Fitting a minibinder to a cyanobacterial YbjN domain-containing protein

The chemical problem at this site was to cover a patch of aromatic, aliphatic and proline side chains while satisfying the charged groups and exposed backbone around it. The target was a YbjN domain-containing protein from Cyanobacteriota, possibly a single domain of it, and the binder was a 64-residue helical miniprotein. All structures and binding effects described here were computed, not measured.

Target sequence: MNASPQDTSSTPSIFQTITFFFKEYDLSFLEIEKDKALSLGFEGKNGEYNGLAIAREEENQMVFYSICPVKTPESKRLTIAEFITKANYGLIIGNFELDFKDGEIRYKTSIDVENEKLTSALIKQLVFTNVAMMDKYLPGILSVIYGNASPDEAISQVED

Starting binder: ELTVDEVIELLAIYIEKKYGVEVDYENLKEAYEDLVEEGYESILADIIRRVKKYLETGDIEYLR

Each design was made from the best one so far, called the template, and compared with it.

The first replacement was A31V, in the binder's second helix, where alanine rested against the target's P73 and Y146. Predicted binding surpassed that of the starting binder, and this became the template. Valine kept the same partners, probably filling the space between their rings more fully. Nearby, binder N27 traded a hydrogen bond to the target's G147 backbone for bonds to K76 and the backbone of I145 and Y146.

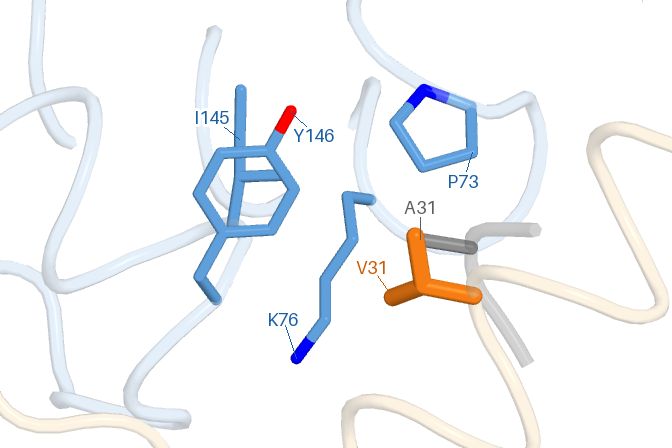
A31V with the old side chain in gray, the new one in orange, and target P73, K76, I145 and Y146 in blue. These views use one predicted model apiece and draw its polar contacts as dashes; a bond that most other predictions lack is treated as absent in the text.

L28K changed a leucine in the same helix that lay against target Y146. The modelled interaction suffered badly, and the template stayed. No reliable binding arrangement emerged, plausibly because a charged amine is costly where a nonpolar side chain had covered an aromatic ring.

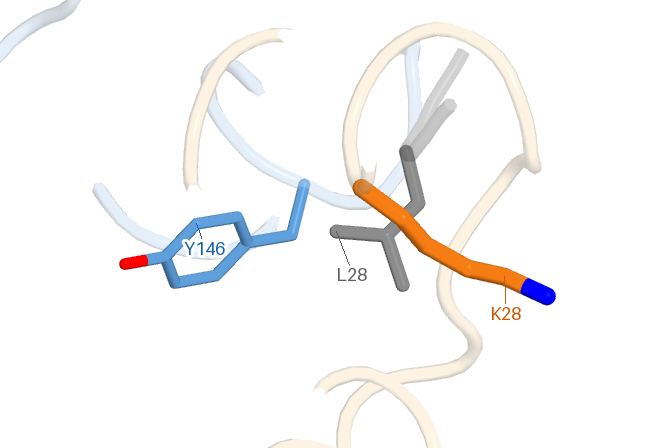
L28K beside target Y146.

N27Q, L35V and E38Q came together in the second helix. N27 had the hydrogen bonds just described, L35 touched target P73, and E38 bonded to the target's E74 backbone and formed a salt bridge with R77. Predicted affinity decreased sharply, and all three were discarded. The binder could not be placed with confidence. A longer amide, a shorter hydrophobe or the lost charge could each have been responsible.

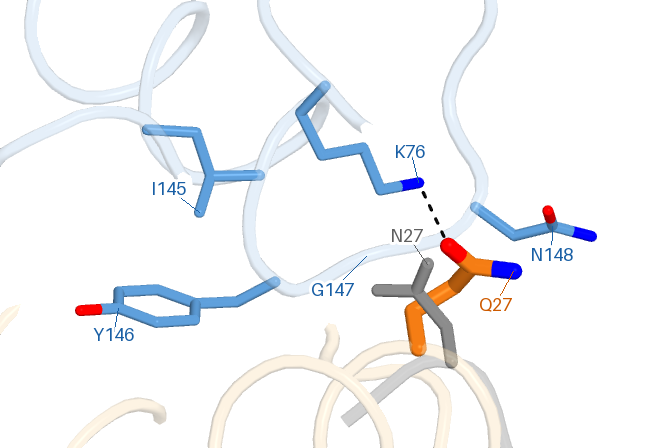
N27Q with target K76, I145, Y146, G147 and N148.

D24Q altered the loop before the second helix, where aspartate made a backbone-to-backbone hydrogen bond with target Y146 and leaned on G147 and N148. It was predicted to weaken binding and was dropped. Glutamine kept the same contacts, so they did not explain the loss. Aspartate often stabilizes the start of a helix, which may have mattered here.

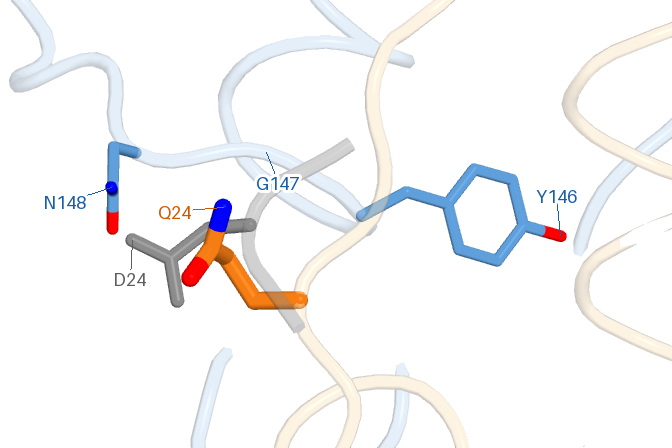
D24Q with target Y146, G147 and N148.

L35Y replaced the leucine that touched target P73. Computed binding far surpassed that of the template, and the variant took its place. Tyrosine kept P73, lay against K71 and hydrogen-bonded to the K71 backbone, while binder V31 reached target I145 and D34 settled against P73 and the S75 backbone. The likely advantage was a broad ring suited to proline and the lysine's carbon chain, tipped with a hydroxyl that could reach exposed backbone.

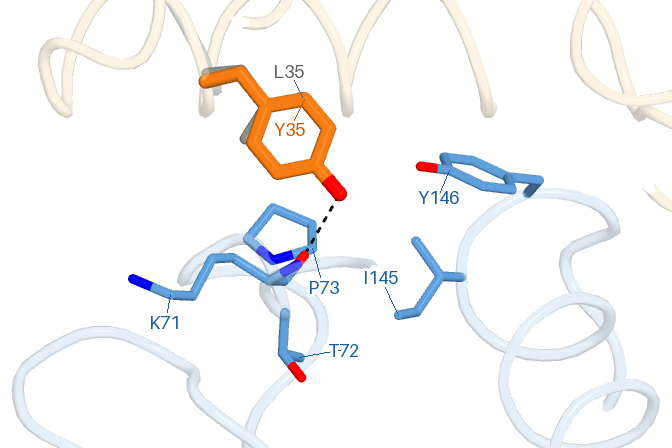
L35Y with target K71, T72, P73, I145 and Y146.

E37K reversed a charge in the second helix, at a residue with no lasting target contact. The predicted interaction was essentially unaffected, so the template stood. Lysine found no partner either.

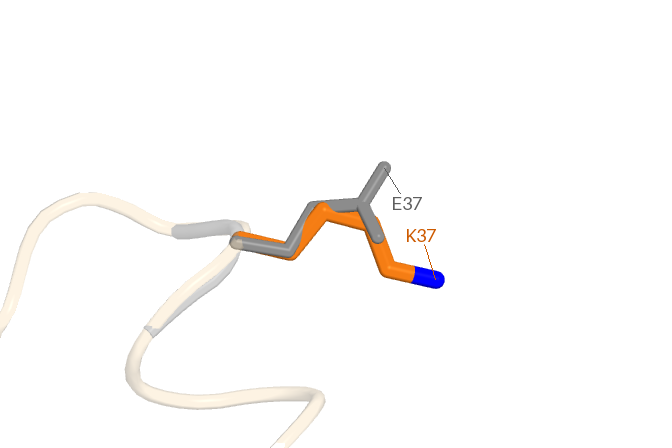
E37K, with no target residue close enough to draw.

R64K changed the binder's C-terminal residue, which only grazed target E48 in this template. Predicted affinity held, and arginine was retained. Lysine grazed E48 too, preserving both the charge and the loose association.

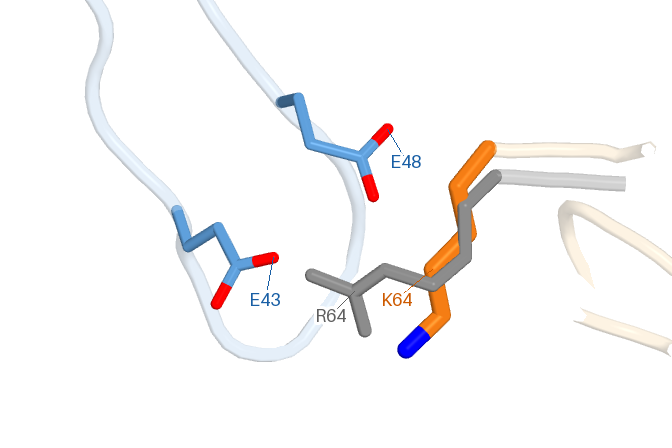
R64K with target E43 and E48.

E22K, E37K and I43E were then combined. Binder E22, in a loop, brushed target Y146 and G147, while E37 and the third helix's I43 had no steady contact. The combination was predicted to strengthen binding, and all three entered the template. The contacts were unchanged and offered no explanation. Altered surface charge or binder stability might have helped, but no single replacement could be credited, and E37K alone had made little difference.

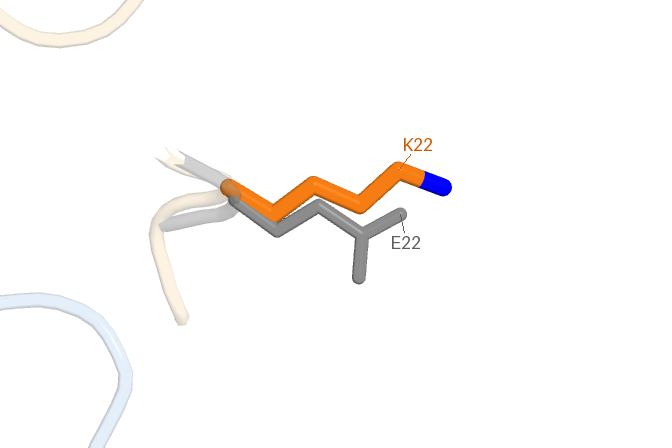
E22K, with no target residue near enough to show.

T3S, V7H and I60F changed the binder's N-terminal loop, first helix and C-terminal loop, all away from steady target contact. Predicted binding resembled that of the template, which was kept. The new residues also stayed off the target, although binder Y35 gained a hydrogen bond to target Y146.

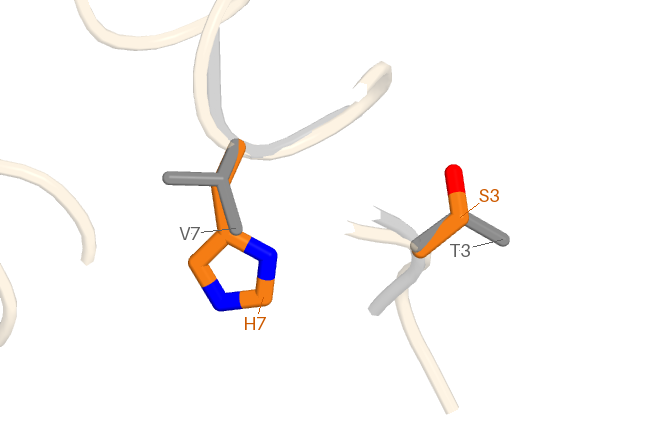
T3S and V7H, with no target residue within drawing range.

D24T, D34E and E38P followed. Binder D24 held the backbone link to target Y146, D34 touched P73 and hydrogen-bonded to the side chain and backbone of S75, and E38 engaged E74 and R77. The computed interaction suffered severely, and the set was rejected. No dependable complex was obtained. Proline removed the R77 charge pairing and could have distorted the helix, though the other replacements may have shared the blame.

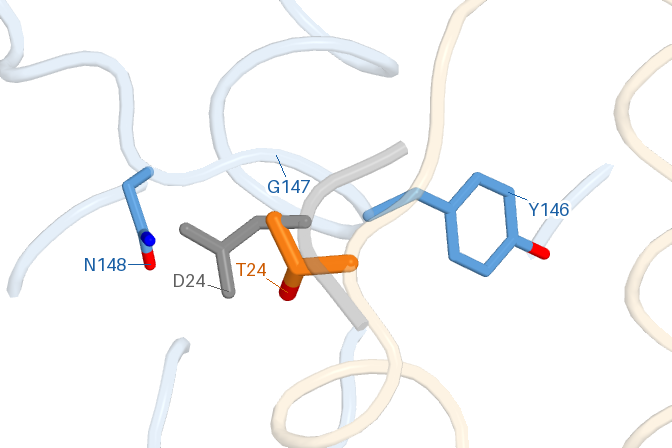
D24T with target Y146, G147 and N148.

E1G removed the binder's N-terminal side chain, which had no regular partner on the target. Predicted affinity stayed about level, and the template was unchanged. Glycine likewise made no steady contact, as might be expected of a free chain end.

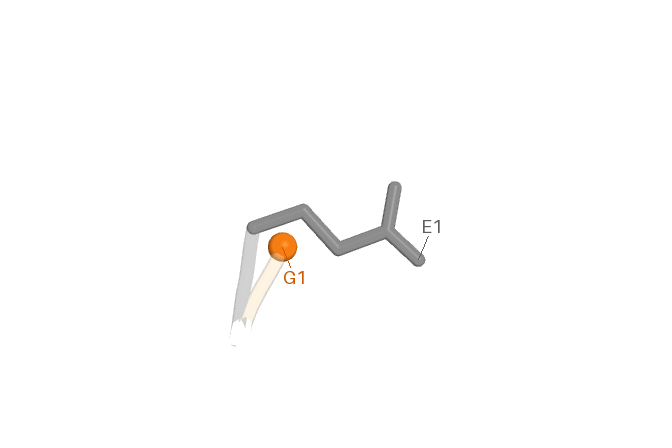
E1G, with no target residue nearby to draw.

L10Y enlarged a first-helix residue that sat outside the interface. It was predicted to leave binding about the same and was not adopted. The new ring did not engage the target. The bond from binder Y35 to target Y146 reappeared, again without evident benefit.

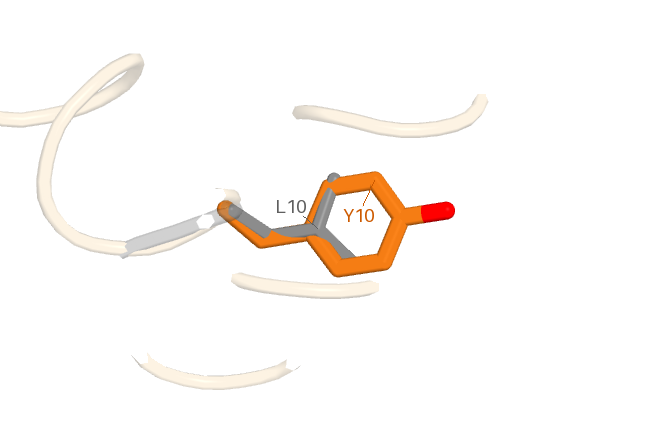
L10Y, too far from the target for any of its residues to appear.

K18R, N27D and Y35K were made together. Binder K18, in the first helix, skimmed target E48, N27 bonded to K76 and the I145 and Y146 backbone, and Y35 covered K71 and P73. Predicted binding trailed far behind that of the template, which remained. R18 formed a salt bridge with target E48 and D27 one with K76, but K35 made no steady contact. D27, unable to donate side-chain hydrogen bonds, lost the links to I145 and Y146 and bonded to the N148 backbone instead. Nonpolar contacts with target L138, I145 and P73 also loosened. The new charge pairs apparently could not repay these losses, though the replacements were not separated.

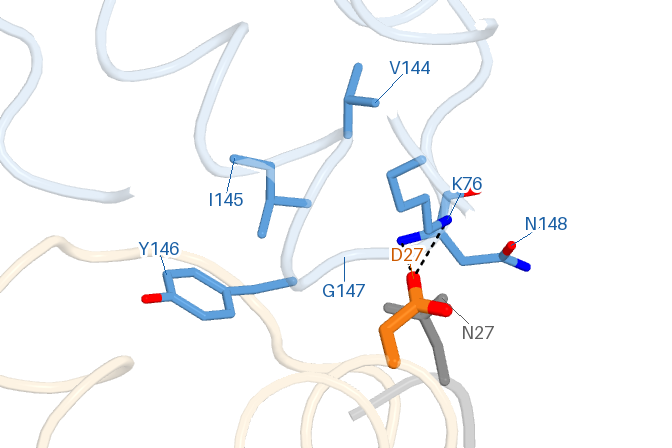
N27D with target K76, V144, I145, Y146, G147 and N148.

K22V revisited the loop residue that brushed target Y146 and G147. The modelled interaction was largely unaffected, and lysine stayed. Valine touched just as lightly, and binder R64 lost a salt bridge to target E43. This suggested that the earlier combined gain had not required a positive charge at position 22.

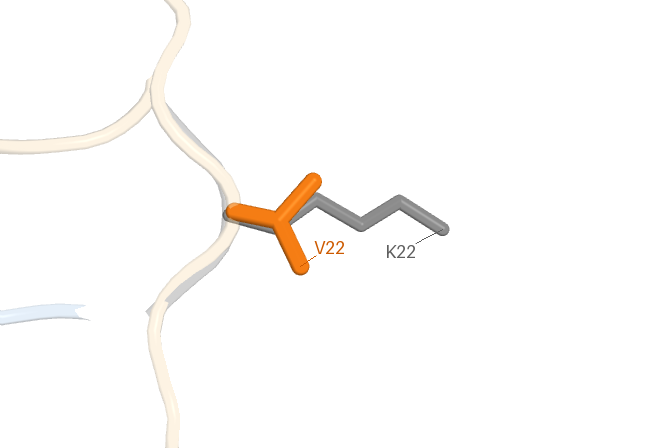
K22V, with no target residue close enough to show.

I15K changed a first-helix isoleucine that pressed on target Y146. Predicted affinity decreased, and the template was kept. Lysine still touched Y146 and hydrogen-bonded to it, and binder V21 and Y35 also gained contact with that tyrosine, but V31 lost target I145. As at position 28, the cost of burying a charge beside this ring probably outweighed any gain.

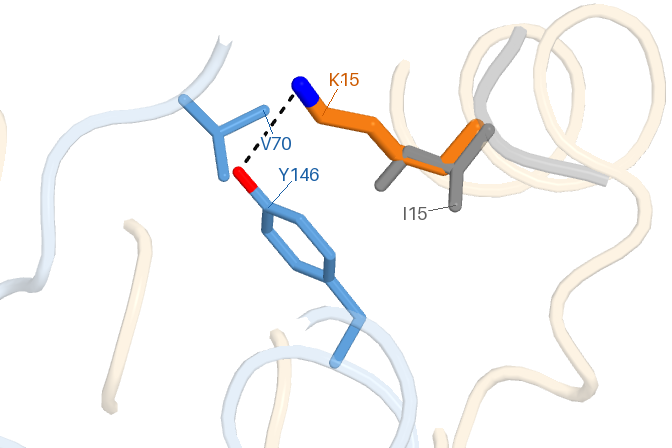
I15K with target V70 and Y146.

I8V trimmed a first-helix residue lacking steady target contact. It was predicted to leave binding roughly unchanged and was not carried forward. Valine remained outside the interface, and binder Y35 once more bonded to target Y146.

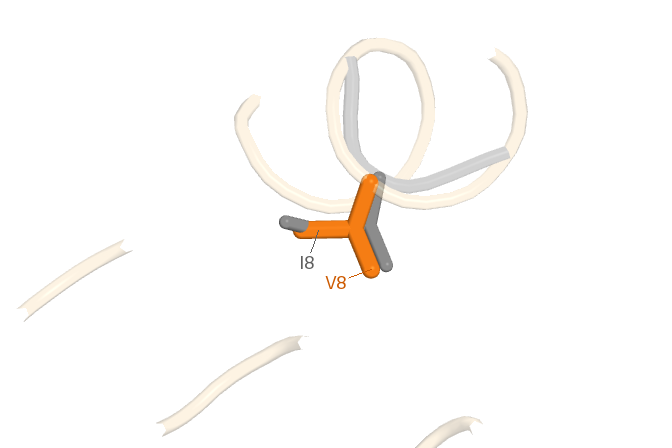
I8V, with no target residue in drawing range.

T3S was tried alone, in the N-terminal loop away from the interface. Computed binding resembled that of the template, so threonine stayed. Serine made no steady contact either, and the missing methyl group seemed unimportant.

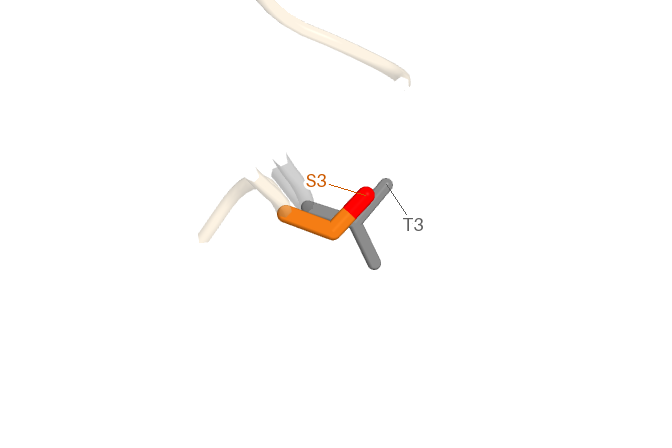
T3S, with no target residue near enough to draw.

D24Y, N27R and Y40L were combined. Binder D24 and N27 held the target stretch from I145 to N148, while Y40, in the third helix, lay on K71 and hydrogen-bonded to the D102 backbone. The predicted interaction suffered greatly, and the template stood. The complex could not be modelled with confidence. Bulky residues may have crowded the backbone contacts, arginine may have repelled target K76, and leucine lacked the hydroxyl to reach D102, but these effects could not be told apart.

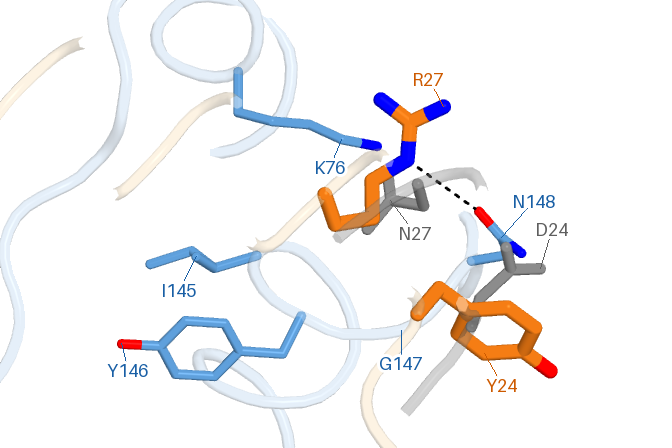
N27R and D24Y with target K76, I145, Y146, G147 and N148.

R64Q neutralized the C-terminal side chain, which in this template formed salt bridges with target E43 and E48. Predicted affinity held, and arginine was left in place. Glutamine merely grazed E48, suggesting that these peripheral, probably solvent-exposed charge pairs contributed little.

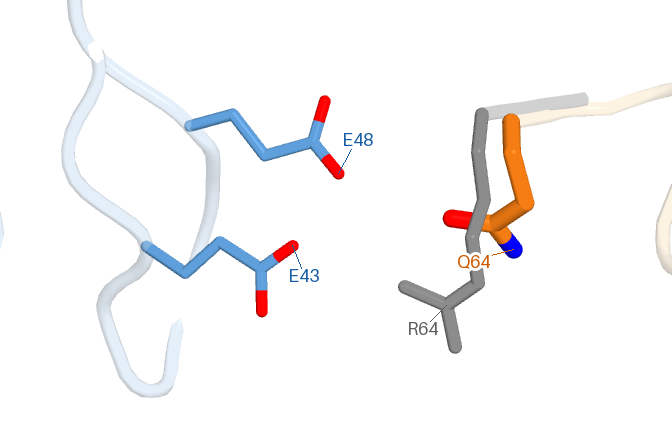
R64Q with target E43 and E48.

The best design overall carried A31V, L35Y, E22K, E37K and I43E. It was predicted to bind far better than the starting binder, with a confidently modelled interface.

Final binder: ELTVDEVIELLAIYIEKKYGVKVDYENLKEVYEDYVKEGYESELADIIRRVKKYLETGDIEYLR

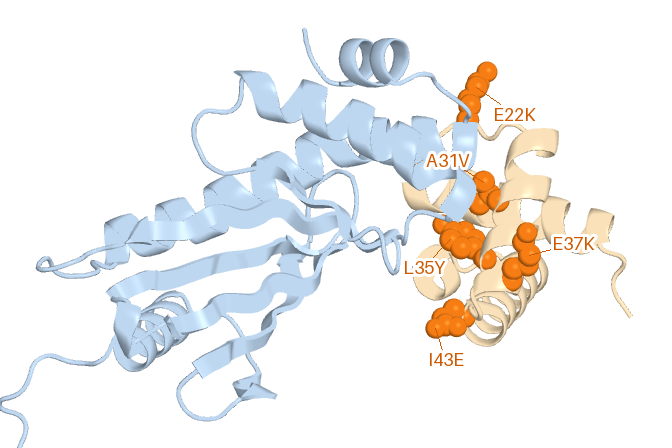
The final complex, with the target in pale blue, the binder in pale orange and side chains that differ from the start as orange spheres.

The predictions favored a nonpolar center built around the target's Y146 and P73. Binder I15 and L28 covered Y146, and lysine was unfavorable at either position. Position 31 did better with valine than alanine, and position 35 gave the largest gain with tyrosine, whose ring and hydroxyl suited P73 and K71. Binder Y19 and V21 extended the cover over target L142, with Y19 also reaching P69 and L138, though neither was varied.

Around that center, the predictions favored keeping the existing polar residues: D24 and N27 against the target's I145 to N148 stretch, D34 at S75, E38 at E74 and R77, and Y40 at K71 and D102. Only D24 was changed alone, so the case for the others rested on contacts and combined replacements. Substitutions at the chain ends and at outlying first-helix positions mattered little, while the charge changes at 22, 37 and 43 helped as a group for unclear reasons. The computed results argued against putting charge on the face that covers Y146, enlarging the polar residues that meet the target's backbone, or giving up close packing in exchange for salt bridges at the rim.